# Mutations in a nanobody designed against a PadR family transcriptional regulator

The target was a PadR family transcriptional regulator from unclassified Bacteroidota.

Target sequence: MYITLNKHKNAQLIYFILKVLKEKYACAHEIKLKLESAHISYQGKDFFPVLSQLLLNKHLCYNWINKKGNPVKYYHLTRNGNSFMKSIAVN

Starting nanobody, numbered sequentially along its chain: QVQLQESGGGLVQPGGSLRLSCAASGSINDDYSMGWYRQAPGKQRELVAAINGGGSTLYADSVKGRFTISRDNAKNTVYLQMNSLKPEDTAVYYCTATDLRNSRDYWGQGTQVTVSS

Co-folded model of the target and the binder:
Amino acid sequence: MYITLNKHKNAQLIYFILKVLKEKYACAHEIKLKLESAHISYQGKDFFPVLSQLLLNKHLCYNWINKKGNPVKYYHLTRNGNSFMKSIAVN
Amino acid sequence: QVQLQESGGGLVQPGGSLRLSCAASGSINDDYSMGWYRQAPGKQRELVAAINGGGSTLYADSVKGRFTISRDNAKNTVYLQMNSLKPEDTAVYYCTATDLRNSRDYWGQGTQVTVSS
């Protein structure tokens, strides 16, 4: 359980990932492209640790899909993740 | 609990079409992500298509442009329209549902699709 997200250095990164995945499936590359086009500032080294924490907390889930013989994770938002996103938006 | 039952499989010639249906025993709604997987003999099970509660879809590259997933929540049914079928599409096709509230997965028993002359 997060104690409070509004003190997290990556609060904007977390919120944006959840917002993207509420609307559509996306792989990590596609999420990064949307962050860049939305001008969300974040440190590159933080992206995958944040994604991993959201998965561990069951805010996201994913499906494997083959892209030219290579498995790629495509993520989407869980109900838990949607509730979490709403809780941090109020703060 | 959700139980899933596939139908519409069978034998079809290359270039033909089939429509798979997946009837759910419980209400499926926006809280469920629905999908189709397939497994051919000697191969790992692979995602074919998925559709989330908001209607966004995802397709394996091997079927994109030929297969269309859709859902009708009022009928508790998910469909896979398969066009331009190839022998490589021969597999057992499984309907799946993921409850987005708790991430629990449900699987049907599978329906055989065979594409051969």
């Amino acid at each position: 359980m997060y104690i409070t997200l509004n003190k997290h250095k990556n609060a904007q990164l977390i919120y944006f990932i959840l917002k993207v995945l509420k609307e559509k499936y996306a792989c990590a590359h596609e999420i990064k492209l949307k962050l860049e086009s939305a001008h969300i500032s974040y440190q590159g080294k933080d992206f995958f640790p944040v994604l991993s924490q959201l998965l561990l907390n069951k805010h996201l889930c994913y499906n494997w899909i083959n892209k030219k013989g290579n498995p790629v994770k495509y993520y989407h938002l869980t109900r838990n993740g949607n509730s979490f996103m709403k809780s941090i938006a109020v703060n | 609990q959700v139980q899933l039952q596939e139908s519409g499989g069978g034998l079809v010639q290359p270039g033909g079409s089939l429509r798979l249906s997946c009837a759910a025993s419980g209400s499926i709604n926006d809280d469920y992500s629905m999908g189709w997987y397939r497994q051919a003999p000697g191969k790992q099970r692979e995602l074919v298509a998925a559709i989330n509660g908001g209607g966004s879809t995802l397709y394996a590259d091997s079927v994109k442009g030929r297969f269309t997933i859709s859902r009708d929540n009022a009928k508790n049914t998910v469909y896979l329209q398969m066009n331009s079928l190839k022998p490589e599409d021969t597999a057992v096709y499984y309907c799946t549902a993921t409850d987005l509230r708790n991430s629990r997965d449900y699987w049907g028993q599978g329906t055989q699709v065979t594409v051969s002359s």

All structures and binding outcomes described here are computational predictions, and none has been measured.

## Step 1: L58->Y

L58->Y in CDR2 likely favored complex formation and was carried forward. Like leucine, tyrosine lay against target Y25, I65 and Y74, but the pose shifted. Binder N52 gained hydrogen bonds to target H76 and the L77 backbone, and binder S56 to the target L21 backbone, while some framework contacts loosened. The benefit may have come from this repositioning.

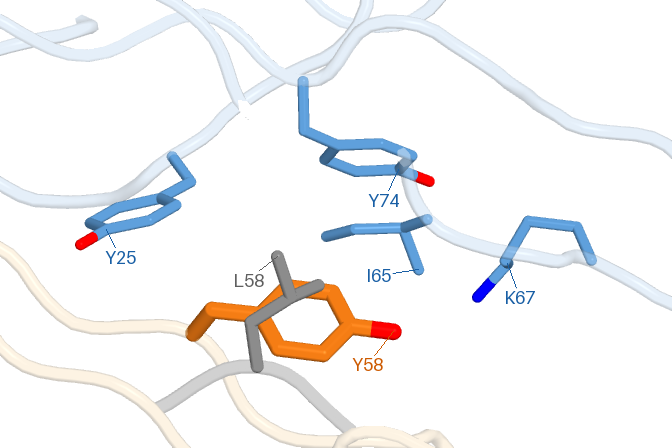
L58->Y near target Y25, I65 and Y74, with the old side chain gray, the new one orange and target residues blue. Only one of the repeated predictions is pictured each time, with dashes for its possible hydrogen bonds; the text follows the consensus of the predictions, so the two can differ.

## Step 2: D30->W and S56->H

Predicted affinity after D30->W and S56->H fell far below that of the best design so far. In CDR1, D30 had rested against target R79; in CDR2, S56 had hydrogen-bonded to the backbone of target L21, K24 and Y25. No reliable pose emerged, and either larger ring could have been responsible.

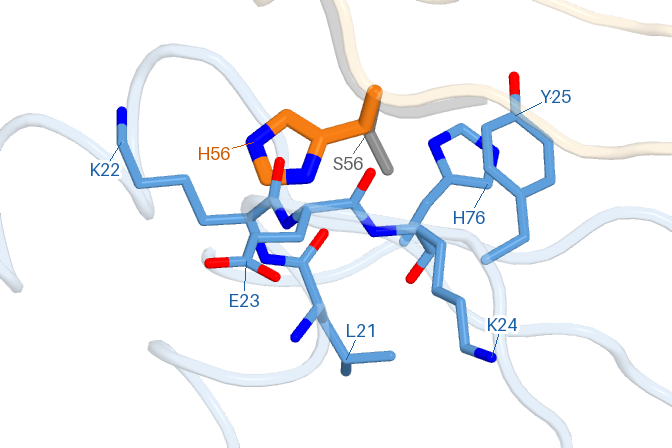
S56->H laid onto the earlier pose, beside target L21, K24 and Y25.

## Step 3: N52->D and Y58->L

In a word, the prediction for N52->D with Y58->L was worse. The pair undid the first mutation and replaced the CDR2 amide that bonded to target H76 and the L77 backbone. Aspartate lacks a side-chain hydrogen-bond donor, which may have mattered, but the pose was too uncertain to tell.

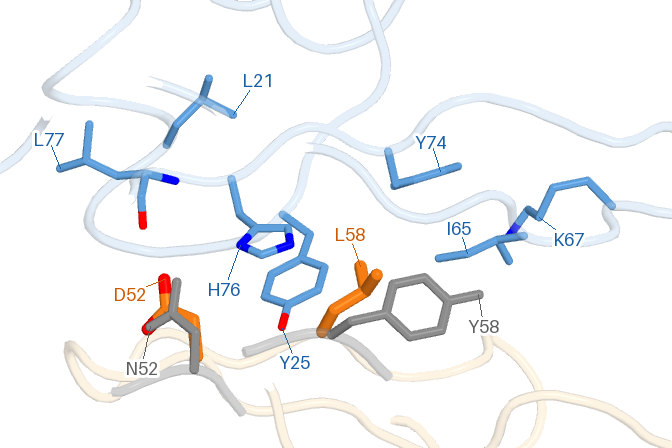
N52->D and Y58->L laid onto the earlier pose, near target Y25, I65, H76 and L77.

## Step 4: N52->V and Y58->D

Put simply, N52->V with Y58->D was predicted to make the binder hold far less tightly. Valine could not reproduce the hydrogen bonds of N52, and aspartate brought charge to the largely nonpolar patch of target Y25, I65 and Y74. Either might explain the lack of a dependable pose.

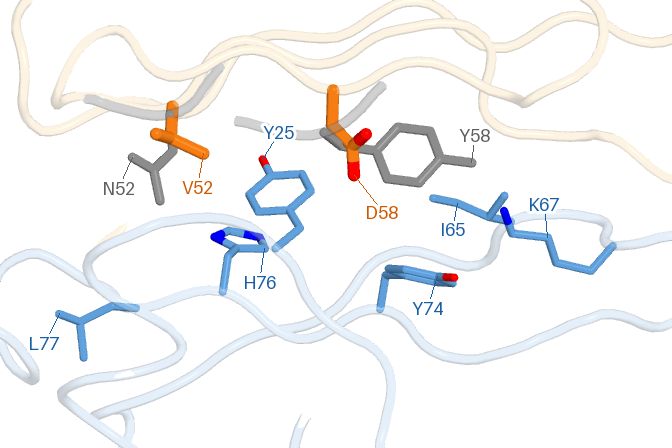
N52->V and Y58->D near target Y25, I65, Y74 and H76.

## Step 5: D31->N and S56->G

D31->N with S56->G likely disfavored complex formation strongly. D31 in CDR1 had only grazed target R79, whereas S56 had been closely engaged with the target backbone. Losing the serine hydroxyl seemed the more plausible cause, although the mutations were not separated and the complex could not be placed reliably.

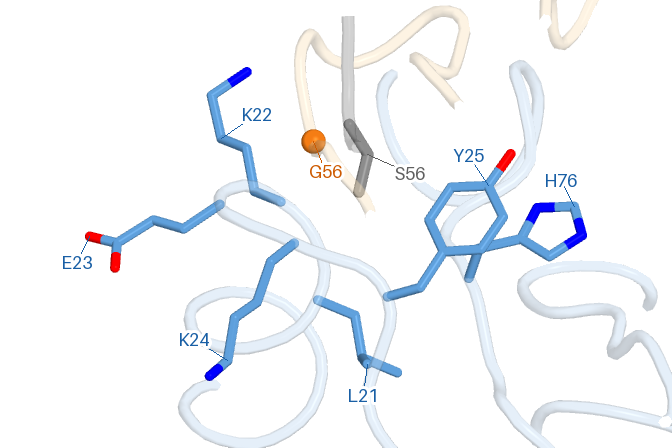
S56->G beside target L21, K24 and Y25.

## Step 6: S56->D

Predicted affinity after S56->D alone was greatly reduced, with no convincing pose. Serine had fitted against the target backbone from L21 to Y25. A larger, charged group probably suited that close approach poorly, particularly with target E23 nearby.

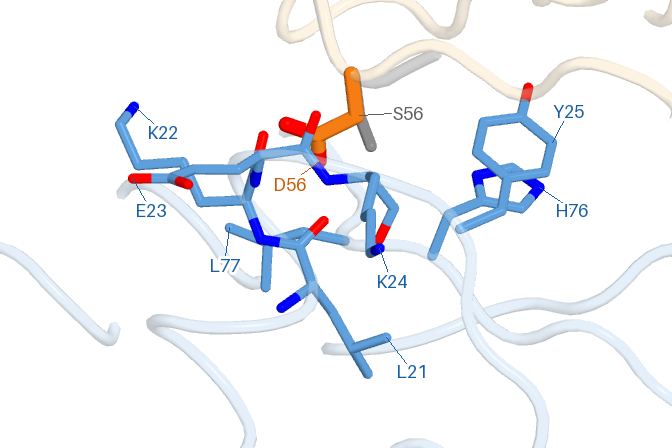
S56->D laid onto the earlier pose, near target L21, E23, K24 and Y25.

## Step 7: S33->F and S56->L

The computed verdict on S33->F with S56->L was far worse. Both serines, in CDR1 and CDR2 respectively, had hydrogen-bonded to target Y25, the latter through its backbone. Larger nonpolar side chains could not make those bonds, and the pose became uncertain, leaving their separate effects unknown.

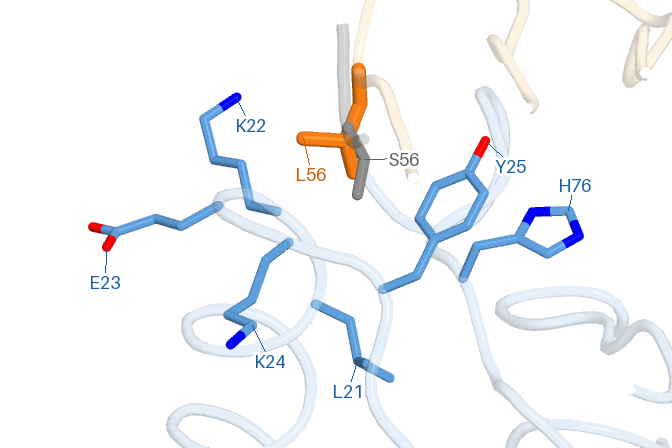
S56->L beside target L21, K24 and Y25.

## Step 8: G55->R and T57->R

With G55->R and T57->R, the binder was expected to hold much less tightly. In CDR2, G55 had brushed target E23, and T57 had formed backbone-to-backbone hydrogen bonds with target E23 and Y25. No firm pose remained. Two long cations may have disturbed this pairing or been repelled by nearby target lysines.

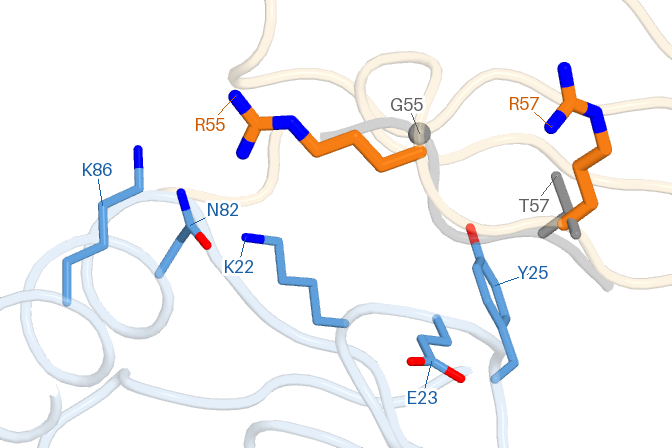
G55->R and T57->R near target K22, E23, Y25 and K86.

## Step 9: L100->E

L100->E in CDR3 likely favored complex formation by a wide margin and joined Y58 in the best design so far. Leucine had lain against target C61 and H76. Glutamate contacted target C61 and T78 and hydrogen-bonded to the R79 backbone. Its carboxylate plausibly suited an exposed backbone amide in these basic surroundings.

Elsewhere, binder L47 regained contact with target N63, while binder S33 and T57 lost their hydrogen bonds to target Y25 and E23, respectively.

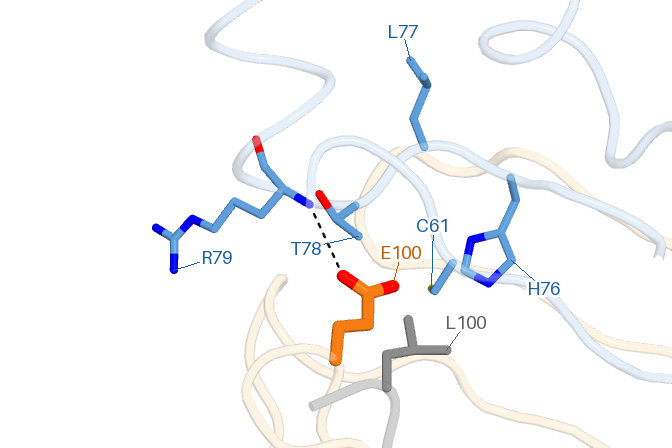
L100->E beside target C61, H76, T78 and R79.

## Step 10: A50->D

Modelled affinity after A50->D in CDR2 dropped sharply. Aspartate kept alanine's contact with target Y25 and added a hydrogen bond to it, but binder E100 lost its bond to the target R79 backbone. The new bond apparently did not repay that loss or the likely cost of partly burying a charge.

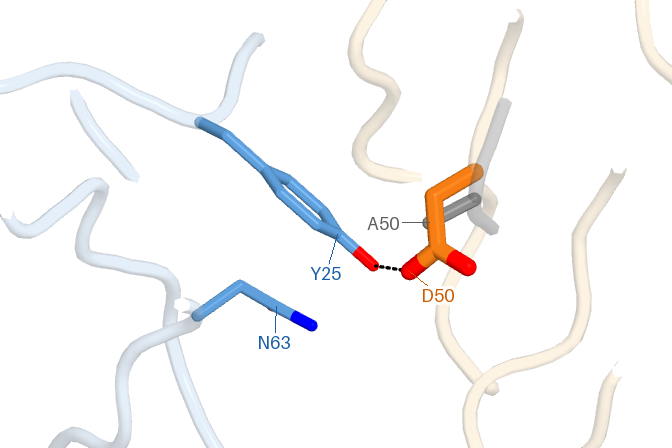
A50->D near target Y25 and N63.

## Step 11: D30->Y

In brief, D30->Y was predicted to be far worse. Tyrosine rested against target R79 just as aspartate had, so the contacts did not explain the size of the decline.

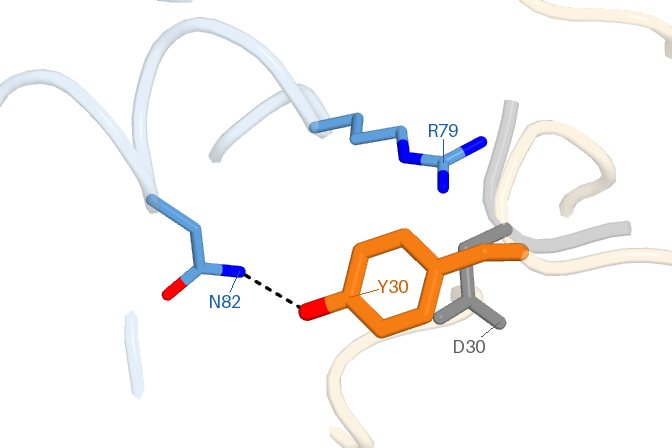
D30->Y near target R79 and N82.

## Step 12: S33->Y and R101->E

Simply stated, S33->Y with R101->E made the modelled binder hold much more weakly. S33 had only skimmed target Y25 and H76, and R101 in CDR3 had been marginally in contact with target K58. These light contacts offered little explanation for the loss of a credible pose.

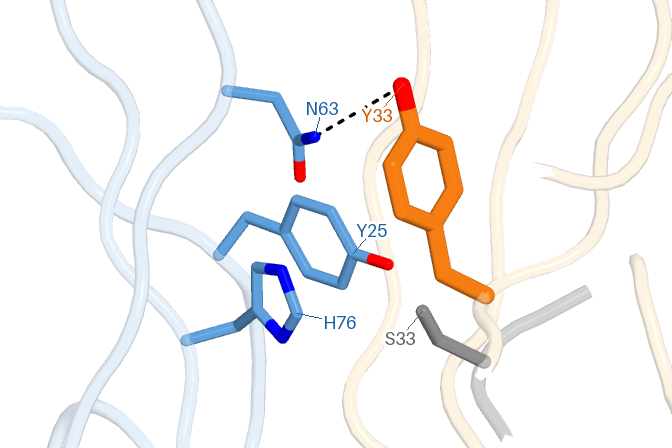
S33->Y near target Y25, N63 and H76.

## Step 13: D30->L and A50->L

D30->L with A50->L likely left complex formation about unchanged, and the pair was not kept. The leucines preserved the contacts with target R79 and Y25, respectively. Binder Y58 gained a hydrogen bond to target K67, while binder E100 lost its packing against target C61 and T78. This tolerance suggested that position 30 did not strictly need a charge and that position 50 could accept more nonpolar bulk.

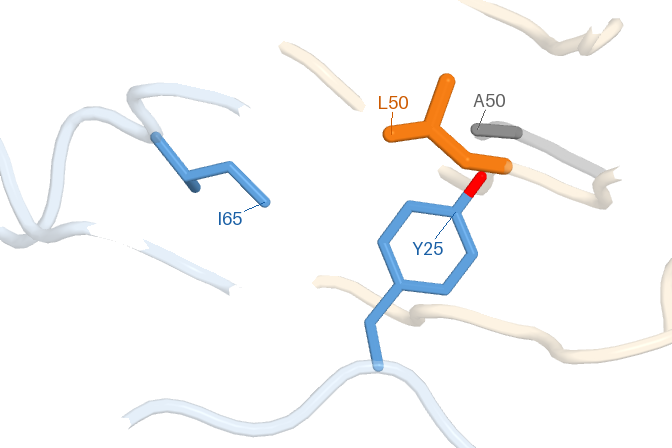
A50->L near target Y25 and I65.

## Step 14: S56->E

Computed affinity after S56->E was much reduced, and no trustworthy pose was found. Like aspartate, glutamate replaced a compact hydroxyl with a carboxylate beside the backbone of target L21, K24 and Y25. Its greater reach did not appear to relieve the mismatch.

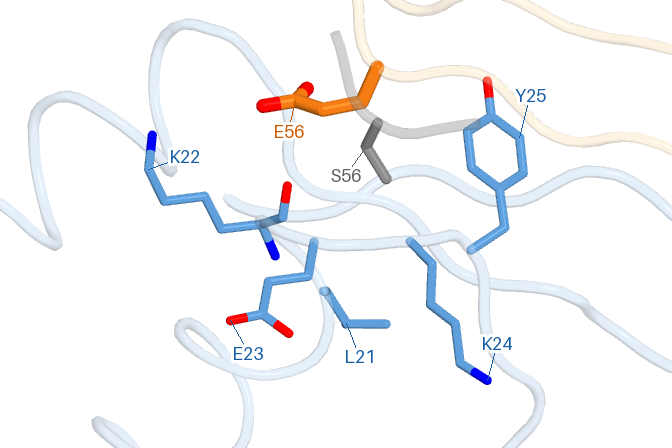
S56->E near target L21, E23, K24 and Y25.

## Step 15: N52->Y and Y58->F

The short verdict on N52->Y with Y58->F was a far worse prediction, without a settled pose. Phenylalanine retained the ring that had met target Y25, I65 and Y74, whereas tyrosine replaced the small amide bonded to target H76 and L77. Position 52 was therefore the likelier cause, though it was never varied alone.

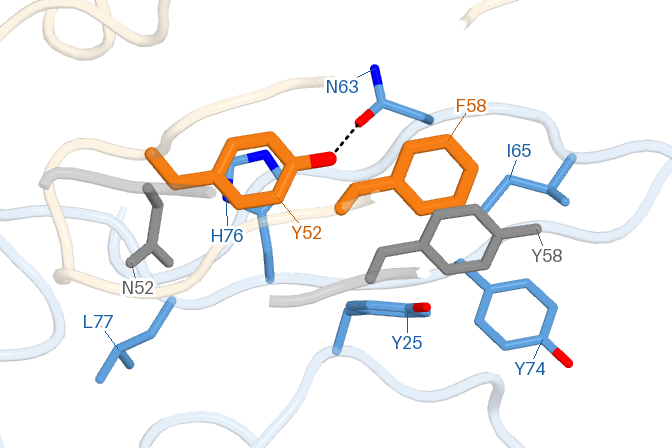
N52->Y and Y58->F near target Y25, Y74, H76 and L77.

## Step 16: M34->L and Y58->I

Put plainly, M34->L with Y58->I was predicted to tighten binding, and both were carried forward alongside E100. Position 34 in CDR1 made no persistent target contact before or after. Isoleucine covered the same target Y25, I65 and Y74 as tyrosine, so an aromatic ring was apparently unnecessary.

Binder N52 now packed against target H76, binder D61 against target K67, and binder S103 hydrogen-bonded to target K58. Binder S56 lost all three hydrogen bonds to the target backbone, suggesting that they were dispensable in this arrangement. Neither mutation could be credited alone.

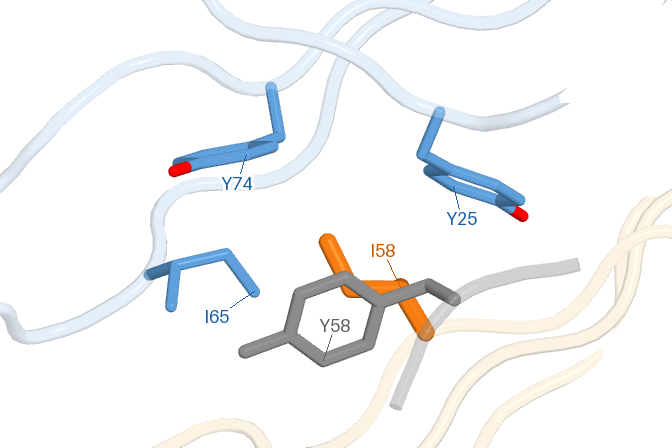
Y58->I against target Y25, I65 and Y74.

## Step 17: S33->Y and G54->L

S33->Y with G54->L likely had little effect on complex formation and was not adopted. Serine had hardly reached target H76, whereas tyrosine packed against both H76 and C61. In CDR2, leucine met target L77 and N82 where glycine had made no lasting contact. The added surface brought no evident gain.

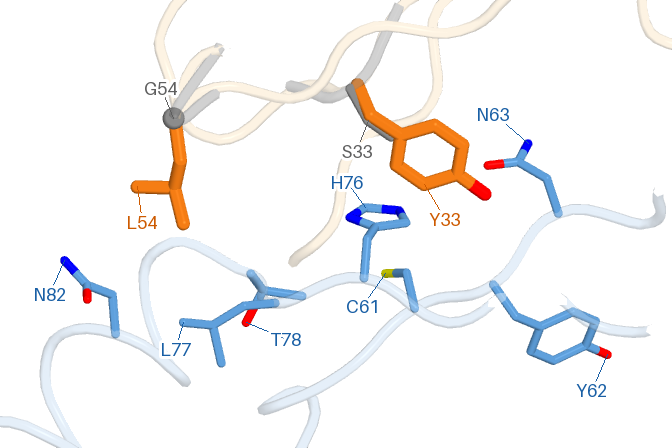
S33->Y and G54->L near target C61, H76, L77 and N82.

## Step 18: S33->Y and R101->E

Predicted affinity after S33->Y and R101->E, now made on the design carrying L34 and I58, was greatly reduced, and the pose was unresolved. S33 had lain at the fringe of target H76, and R101 at that of target K58 and N80. Because Y33 had been tolerated alongside L54, the charge reversal next to binder E100 was the likelier cause, though this remained an inference.

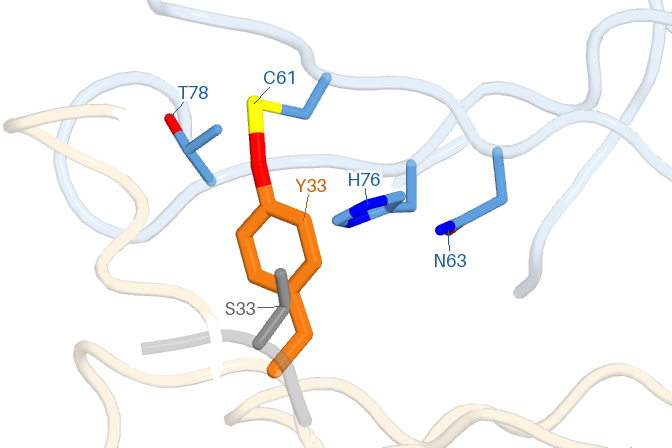
S33->Y near target C61, N63 and H76.

## The resulting design and the target's preferences

The best design overall came from step 16 and differed from the start by M34->L, L58->I and L100->E. Its predicted binding was far better, and its interface was modelled with confidence.

Final sequence: QVQLQESGGGLVQPGGSLRLSCAASGSINDDYSLGWYRQAPGKQRELVAAINGGGSTIYADSVKGRFTISRDNAKNTVYLQMNSLKPEDTAVYYCTATDERNSRDYWGQGTQVTVSS

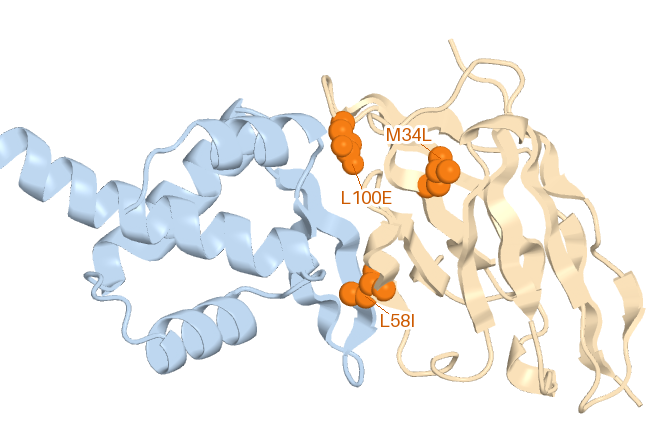
The final complex, with the target pale blue, the binder pale orange and the side chains that differ from the start as orange spheres.

The predictions favored glutamate at binder position 100, bonded to the target R79 backbone, which gave the only large gain. They also favored a hydrophobic side chain at binder 58 against target Y25, I65 and Y74, supported by framework L47 on target N63 and I65. In CDR2, they supported keeping N52 for its hydrogen bonds to target H76 and L77, and S56 beside target Y25, since every variant replacing either fared worse. Salt bridges from binder D31 to target R79 and binder D61 to target K67, with binder S103 bonded to target K58, completed the main polar contacts.

The predictions argued against acidic residues at binder 56, aspartate at 50 and tyrosine at 30. Evidence from paired mutations also weighed against arginines at binder 55 and 57 and glutamate at 101. Extra contacts alone did not ensure a gain: the modelled target preferred nonpolar packing around Y25 and well-placed polar groups along H76 to R79.